# Designing a minibinder for an Actinomycetospora anti-sigma factor

A phenylalanine on a strand of the target sat in the middle of this site, with a tryptophan and several charged side chains nearby. The target was an anti-sigma regulatory factor (Ser/Thr protein kinase) from Actinomycetospora, possibly a single domain of it.

Target sequence: MTDAVEFARAVHPARADEAARMRHEARDWLAGLELDQDARERVLIAVSEAVENAVEHAYPGDAEGTVELTLWCEADSVNVRVTDHGTWSEGSAPAAPGSHAARGRGFVLMQRSVDSVAIRHTRTGTTVALRQQRGIEAG

Starting minibinder, 94 residues: MSSLFRIRIRLSKNDKEMLKNAKQLIQFMKEMREEYRSSGGDEEMSRDDFRELINSFSAIFFKMIEELKQNGFRDDEVDEILEELREIMKDFRQ

All structures and binding effects here were model predictions, and experiments might show otherwise.

Initially, the binder's first strand paired with the target's backbone from D3 to V11. Its first two helices touched that phenylalanine, target F7, and the second also reached target W72, E74 and R81. Each mutant was made from, and compared with, the parent sequence, meaning the best design up to then. Mutated positions are always the binder's.

## 1. Position 3

The first mutation was S to G at position 3, in the binder's strand, where the serine formed a backbone hydrogen bond with target V11. The mutant was predicted to bind worse and was dropped. It could not be placed reliably on the target. Glycine can form the same backbone bond, so the contacts did not explain the result.

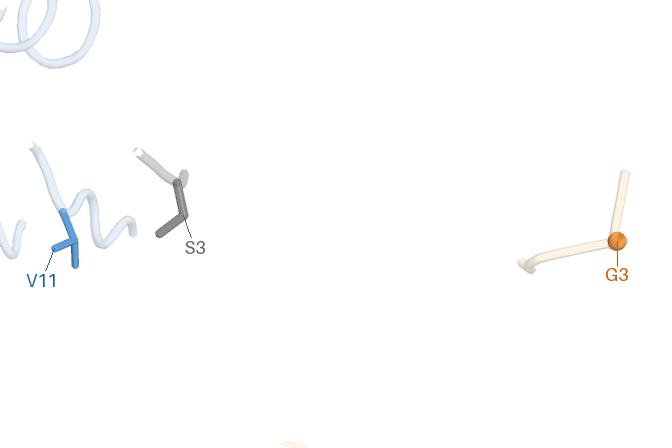
S to G at position 3, overlaid on the parent's pose by target V11, with the old side chain gray, the new one orange and target residues blue. In every panel, a dashed line is a polar contact in that particular model; only those that persist from model to model count as bonds in the text.

## 2. Positions 2, 4 and 9

This mutant combined S to Y at position 2, L to Y at position 4 and I to V at position 9. S2, in the leading loop, touched target H12. In the strand, L4 lay against target A10 and E25, and I9 paired with the backbone of target V5.

Predicted affinity was higher, and this became the parent sequence. Y2 spread over target V11, H12, P13 and T66 and bonded to the V11 backbone. Y4 added target A8, while V9 kept its pairing and also nestled against V5. The broad rings probably covered more surface, though no single mutation could be credited.

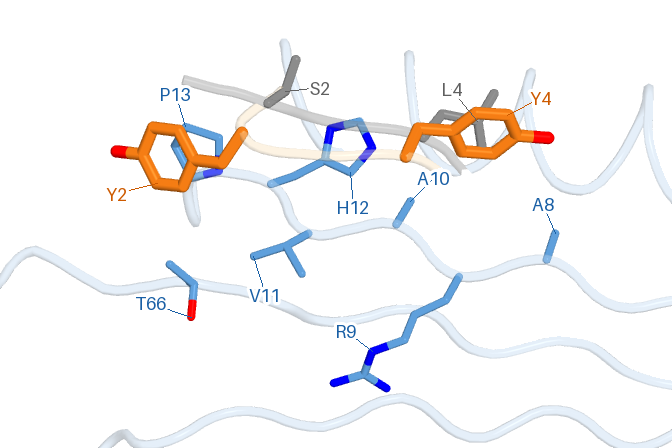
S to Y at position 2 and L to Y at position 4, with target A8 through P13 and T66.

## 3. Positions 5 and 25

F to I at position 5 came with L to E at position 25. The strand residue F5 rested on target F7 and R9 and paired with the R9 backbone; L25, in the first helix, touched target V5.

The pair was predicted to impair binding severely and was discarded. No dependable binding arrangement emerged. Losing an aromatic ring or putting a charge against valine could each have been responsible.

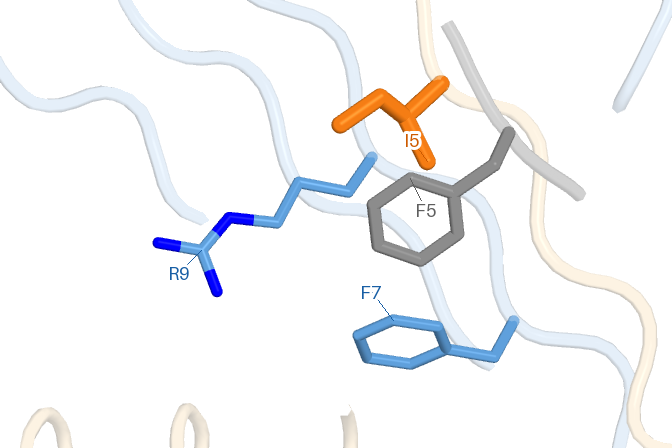
F to I at position 5, with target F7 and R9.

## 4. Positions 2, 8 and 42

The mutations were Y to L at position 2, R to Y at position 8 and D to Y at position 42. Y2 covered the target's V11 to P13 stretch and T66. The strand's R8 formed a salt bridge with target E6 and touched G32, while the loop residue D42 only grazed target T124.

This mutant was predicted to bind far worse and was set aside. Its position on the target was uncertain. Removing both a broad ring and a charge pair was a plausible cause, but the three effects could not be separated.

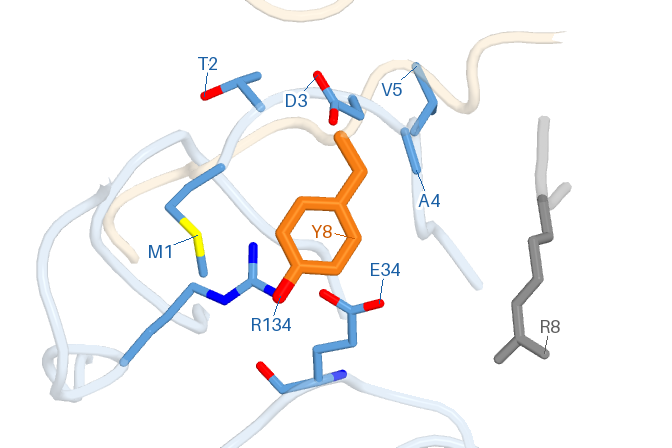
R to Y at position 8, superimposed on the parent's pose, with target residues including M1 through V5, E34 and R134.

## 5. Position 52

E to H at position 52, in the second helix, replaced a glutamate lying close to the like-charged target E74. Predicted affinity was lower, so the parent sequence stayed. The model found no convincing placement, and the contacts offered no reason why removing an apparent repulsion should hurt.

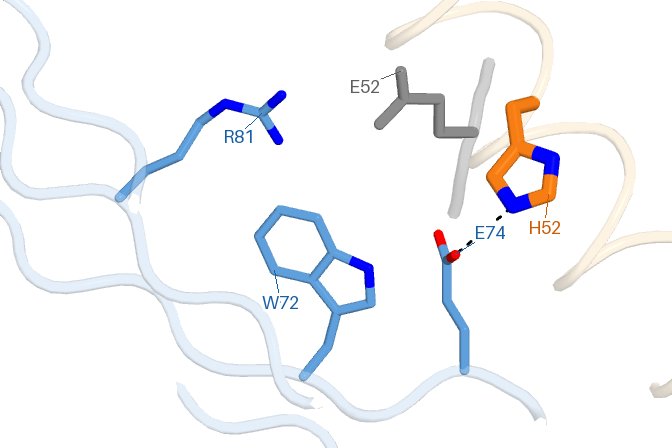
E to H at position 52, with target W72, E74 and R81.

## 6. Position 60

Farther along that helix, I to Y at position 60 altered a residue fitted against target T2, D3, A4 and V5. The mutation was predicted to diminish binding and was not kept. The complex was poorly defined; perhaps the long, rigid ring did not fit where the compact isoleucine had.

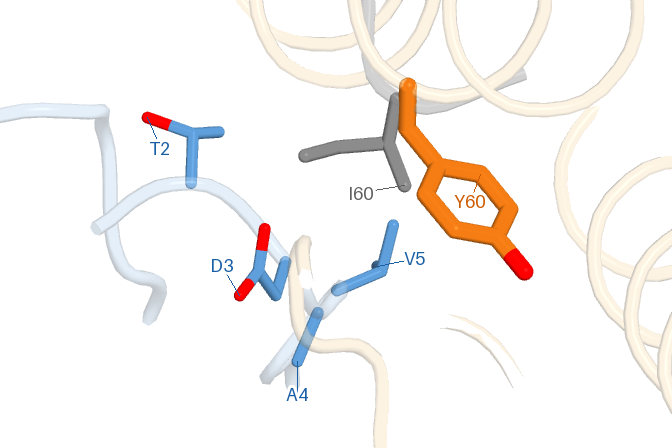
I to Y at position 60, laid onto the parent's pose, with target T2 through V5.

## 7. Positions 2 and 28

Y to L at position 2 was paired with F to W at position 28. Y2 lay across target V11, H12, P13 and T66, and F28, in the first helix, touched target F7.

Predicted affinity was much lower, and the parent was retained. No reliable complex was obtained. Both mutants carrying L2 had fared badly, suggesting that the tyrosine mattered, but neither isolated it, and tryptophan might have crowded target F7.

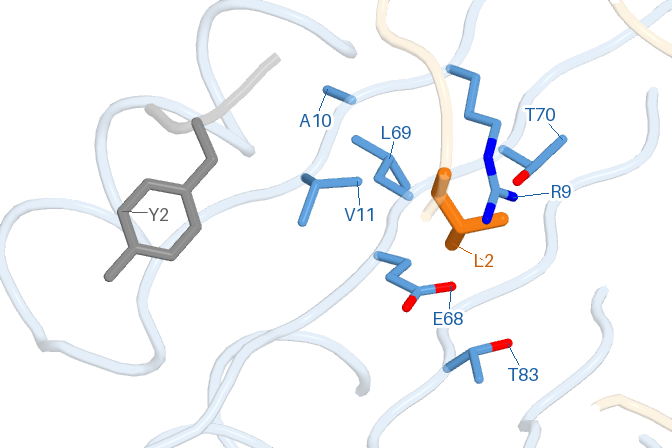
Y to L at position 2, overlaid on the parent's pose, with target residues including R9 through V11 and E68 through T70.

## 8. Positions 45 and 49

The second helix received M to E at position 45 and D to F at position 49. M45 touched target T127, and D49 formed a salt bridge with target R81.

Together they were predicted to boost binding, and both were carried forward. E45 formed a salt bridge with target R120, while F49 lay against target T70, W72 and R81. Binder M32 also gained target F7, although Y4 lost target A8. The helix apparently kept an acid near the arginines while adding a ring suited to tryptophan and to arginine's flat face.

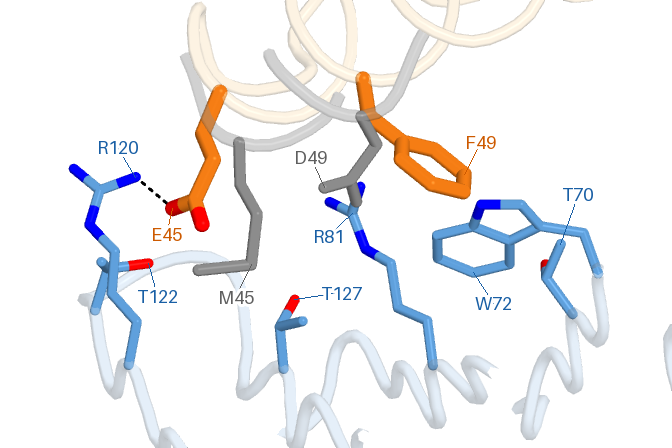
M to E at position 45 and D to F at position 49, with target T70, W72, R81, R120, T122 and T127.

## 9. Position 4

Y to N at position 4 replaced a strand residue touching target A10 and E25. The mutant was predicted to bind worse and was abandoned. N4 reached only A10, and binder M1 and Y2 lost some of their hold on the target. Asparagine was probably too short to span the gap to E25, as both leucine and tyrosine had done.

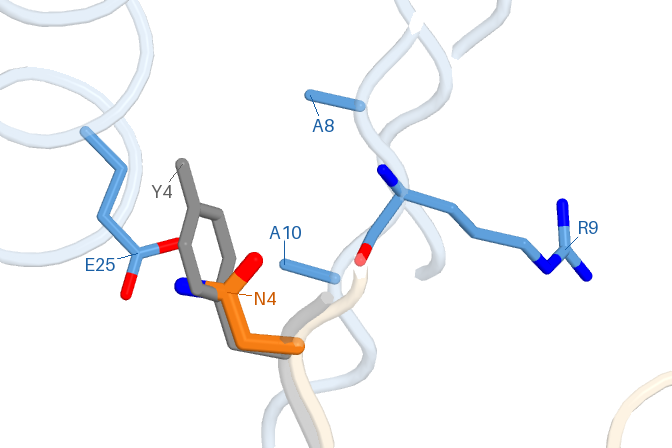
Y to N at position 4, with target A8, R9, A10 and E25.

## 10. Position 52

E to H at position 52 was tried on the current parent, whose E52 still sat near target E74. This time it was predicted to improve binding, and it was adopted. H52 leaned on E74 and hydrogen-bonded to it, replacing a likely repulsion with an attraction. The parent now carried E45 and F49, which may have steadied the helix enough for histidine to help.

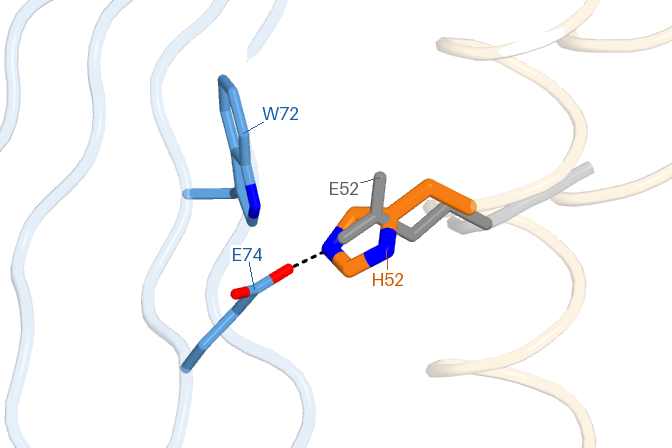
E to H at position 52, with target W72 and E74.

## 11. Position 8

R to K at position 8 concerned the strand residue that formed a salt bridge with target E6 and a hydrogen bond to the target G32 backbone. Predicted affinity was essentially unchanged, and R8 stayed. Lysine reproduced both interactions, suggesting that either long, positive side chain would serve.

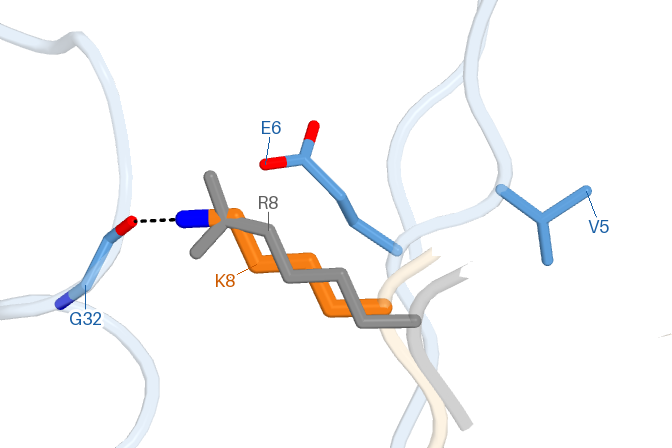
R to K at position 8, with target V5, E6 and G32.

## 12. Position 49

F to N at position 49 replaced the ring lying against target T70, W72 and R81. This was predicted to diminish binding sharply, and F49 remained. N49 touched and hydrogen-bonded to R81 but reached neither T70 nor W72, and binder E45 lost a salt bridge with R81. As a lone mutation, it showed the phenylalanine's value in the model: a small polar group apparently could not replace that packing.

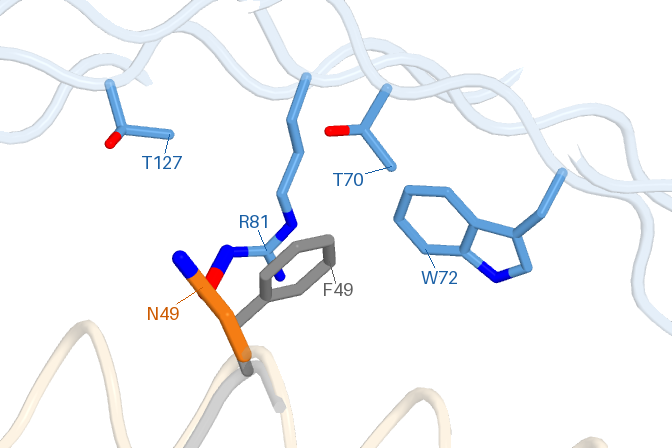
F to N at position 49, with target T70, W72, R81 and T127.

## 13. Positions 10 and 57

R to K at position 10 accompanied F to Y at position 57. The strand's R10 formed a salt bridge with target D3 and touched A4; F57, in the second helix, covered target V5 and F7.

The mutant was predicted to bind about as well as its parent and was not adopted. Y57 preserved the ring's contacts. K10 kept A4 but lost D3, which paired with binder K63 instead, perhaps offsetting the loss.

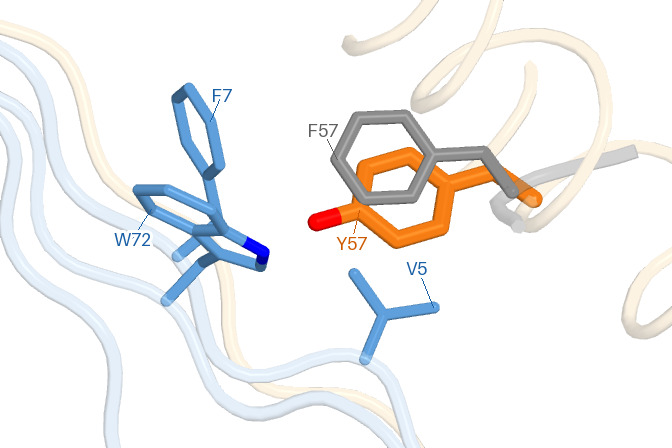
F to Y at position 57, with target V5, F7 and W72.

## 14. Positions 3, 31 and 56

This mutant carried S to G at position 3, E to M at position 31 and S to I at position 56. S3 paired with the target V11 backbone. E31, in the first helix, had no stable target contact, and S56, in the second, just brushed target E74.

It was predicted to bind better and became the parent sequence. G3 kept the backbone bond, M31 made no lasting contact, and I56 settled against E74, while binder M1 and Y2 lost some contacts. The larger I56 may have filled a gap, but its effect was not isolated. Glycine, unfavorable alone in mutant 1, was at least tolerated here.

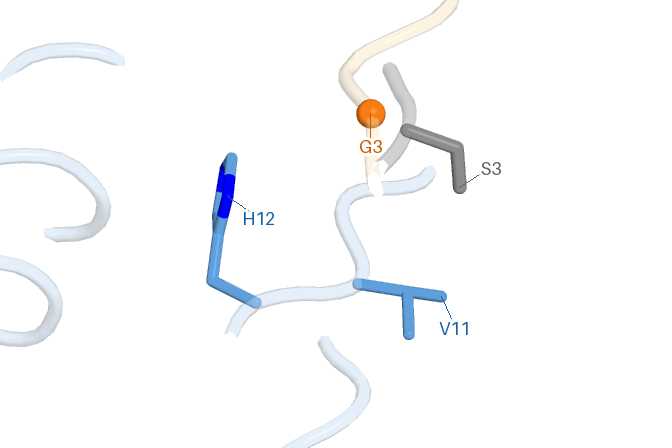
S to G at position 3, with target V11 and H12.

## 15. Positions 35 and 52

E to D at position 35 was combined with H to Q at position 52. E35, in the first helix, lay along target R9 and formed a salt bridge with it; H52 hydrogen-bonded to target E74.

Predicted affinity was lower, and neither mutation was kept. The shorter D35 retained the salt bridge without the packing, while Q52 scarcely reached target W72 and E74. Either loss could have accounted for the decline.

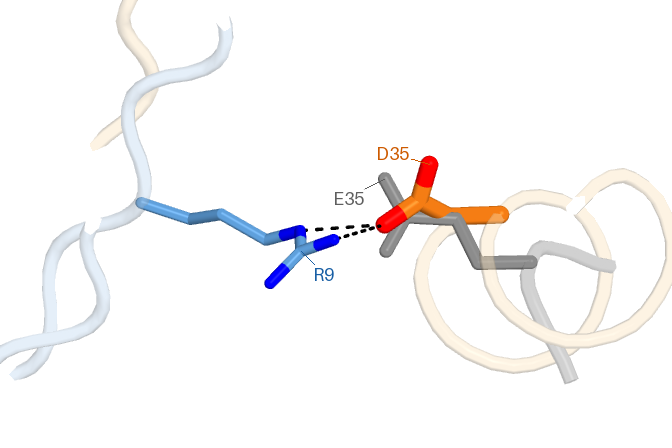
E to D at position 35, with target R9.

## 16. Position 9

V to Q at position 9 changed a strand residue that met target V5 through both backbone and side chain. It was predicted to impair binding, so valine stayed. Q9 kept only the backbone bond. Branched, nonpolar residues such as valine and the original isoleucine favor strands, and probably suited this spot better than a polar glutamine.

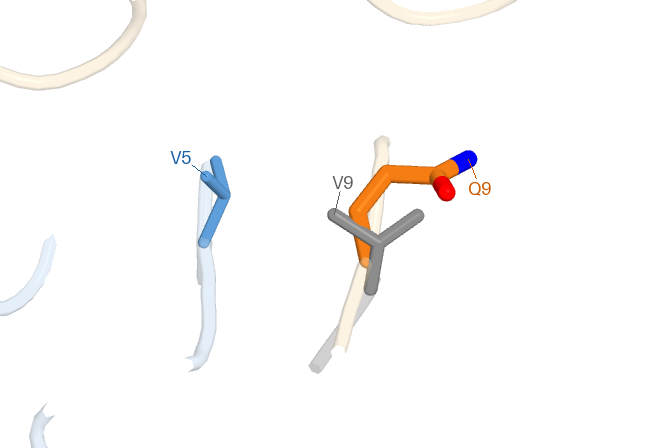
V to Q at position 9, with target V5.

## 17. Position 53

L to I at position 53 altered the second-helix residue touching target F7 and W72. Predicted affinity was higher, and the mutation was carried forward. I53 touched the same rings, and binder I60 regained target A4. The different branching may have fitted more snugly, though the contacts alone did little to explain the gain.

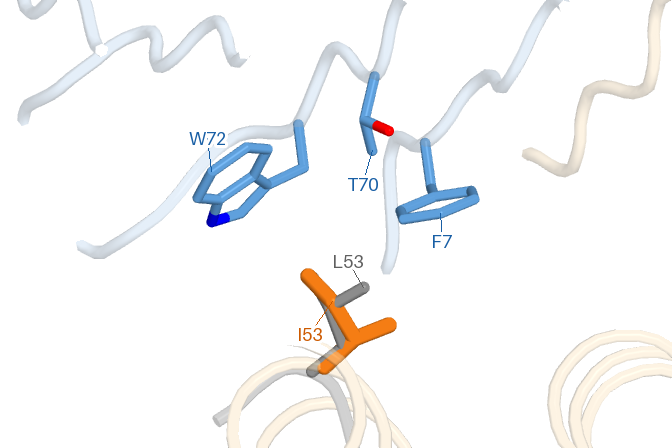
L to I at position 53, with target F7, T70 and W72.

## 18. Positions 7 and 45

I to A at position 7 came with E to R at position 45. The strand's I7 met target F7 through backbone and side chain, while E45 formed a salt bridge with target R81 and touched R120.

The mutant was predicted to bind far worse and was discarded. A7 still contacted F7, but R45 lost the salt bridge and put a positive charge near R120. Binder L25 and M32 also lost target V5 and F7, respectively. Repulsion and thinner central packing were both plausible causes.

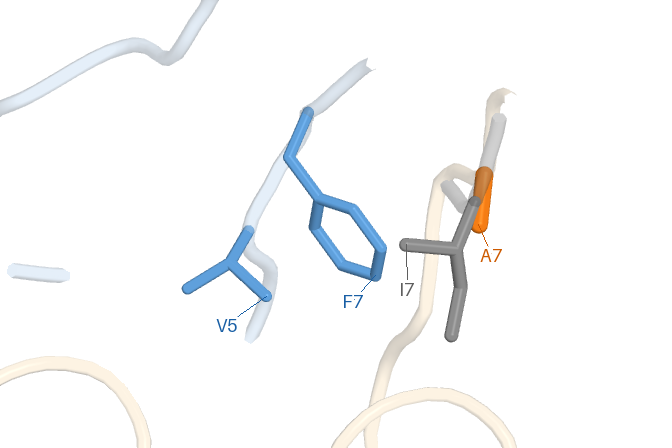
I to A at position 7, with target V5 and F7.

## 19. Position 82

L to I at position 82 lay in the third helix, where the leucine had no persistent target contact. Predicted affinity hardly changed, and the parent was retained. I82 made no steady contact either, consistent with a mild substitution outside the interface.

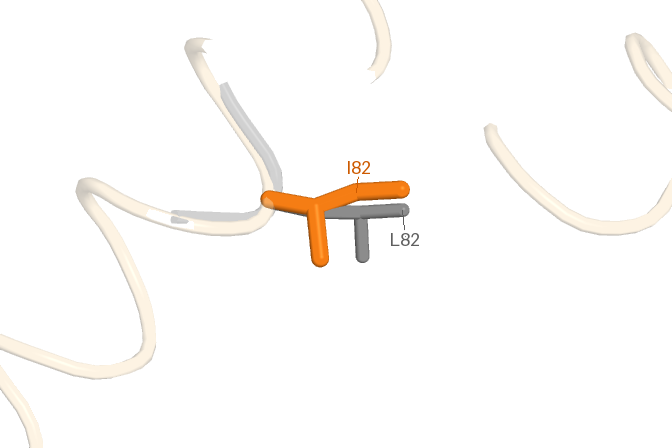
L to I at position 82, with no target residue close enough to be drawn.

## What the predictions favored

The best design was mutant 17, which was predicted to bind far better than the start, with a confidently modelled interface. It had acquired Y2, G3, Y4, V9, M31, E45, F49, H52, I53 and I56.

Final sequence: MYGYFRIRVRLSKNDKEMLKNAKQLIQFMKMMREEYRSSGGDEEESRDFFRHIINIFSAIFFKMIEELKQNGFRDDEVDEILEELREIMKDFRQ

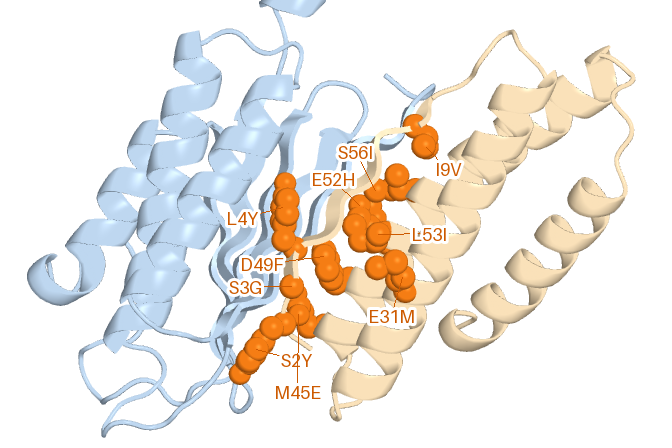
The final complex, with the target pale blue, the binder pale orange and side chains differing from the start shown as orange spheres.

The predictions favored a binder strand paired along target D3 to V11, with a large side chain at position 4, a branched nonpolar one at 9, and arginine or lysine at 8 facing target E6. Tyrosine at 2 covered the region around target P13, although it was never tested alone. Binder I7, L25, F28, M32, I53, F57 and I60 formed a nonpolar cover over target V5 and F7.

On the second helix, the model preferred phenylalanine at 49 against target W72 and R81, and isoleucine at 53. The best design also placed an acid at 45 near target R81 and R120, and histidine at 52 beside target E74; that histidine helped only once E45 and F49 were present.

The predictions argued against asparagine at 4 or 49, glutamine at 9 and tyrosine at 60. Less certainly, since these came in combinations, they also disfavored shrinking positions 2, 5 or 7, placing a charge at 25, and pointing a positive residue from 45 toward the target's arginines.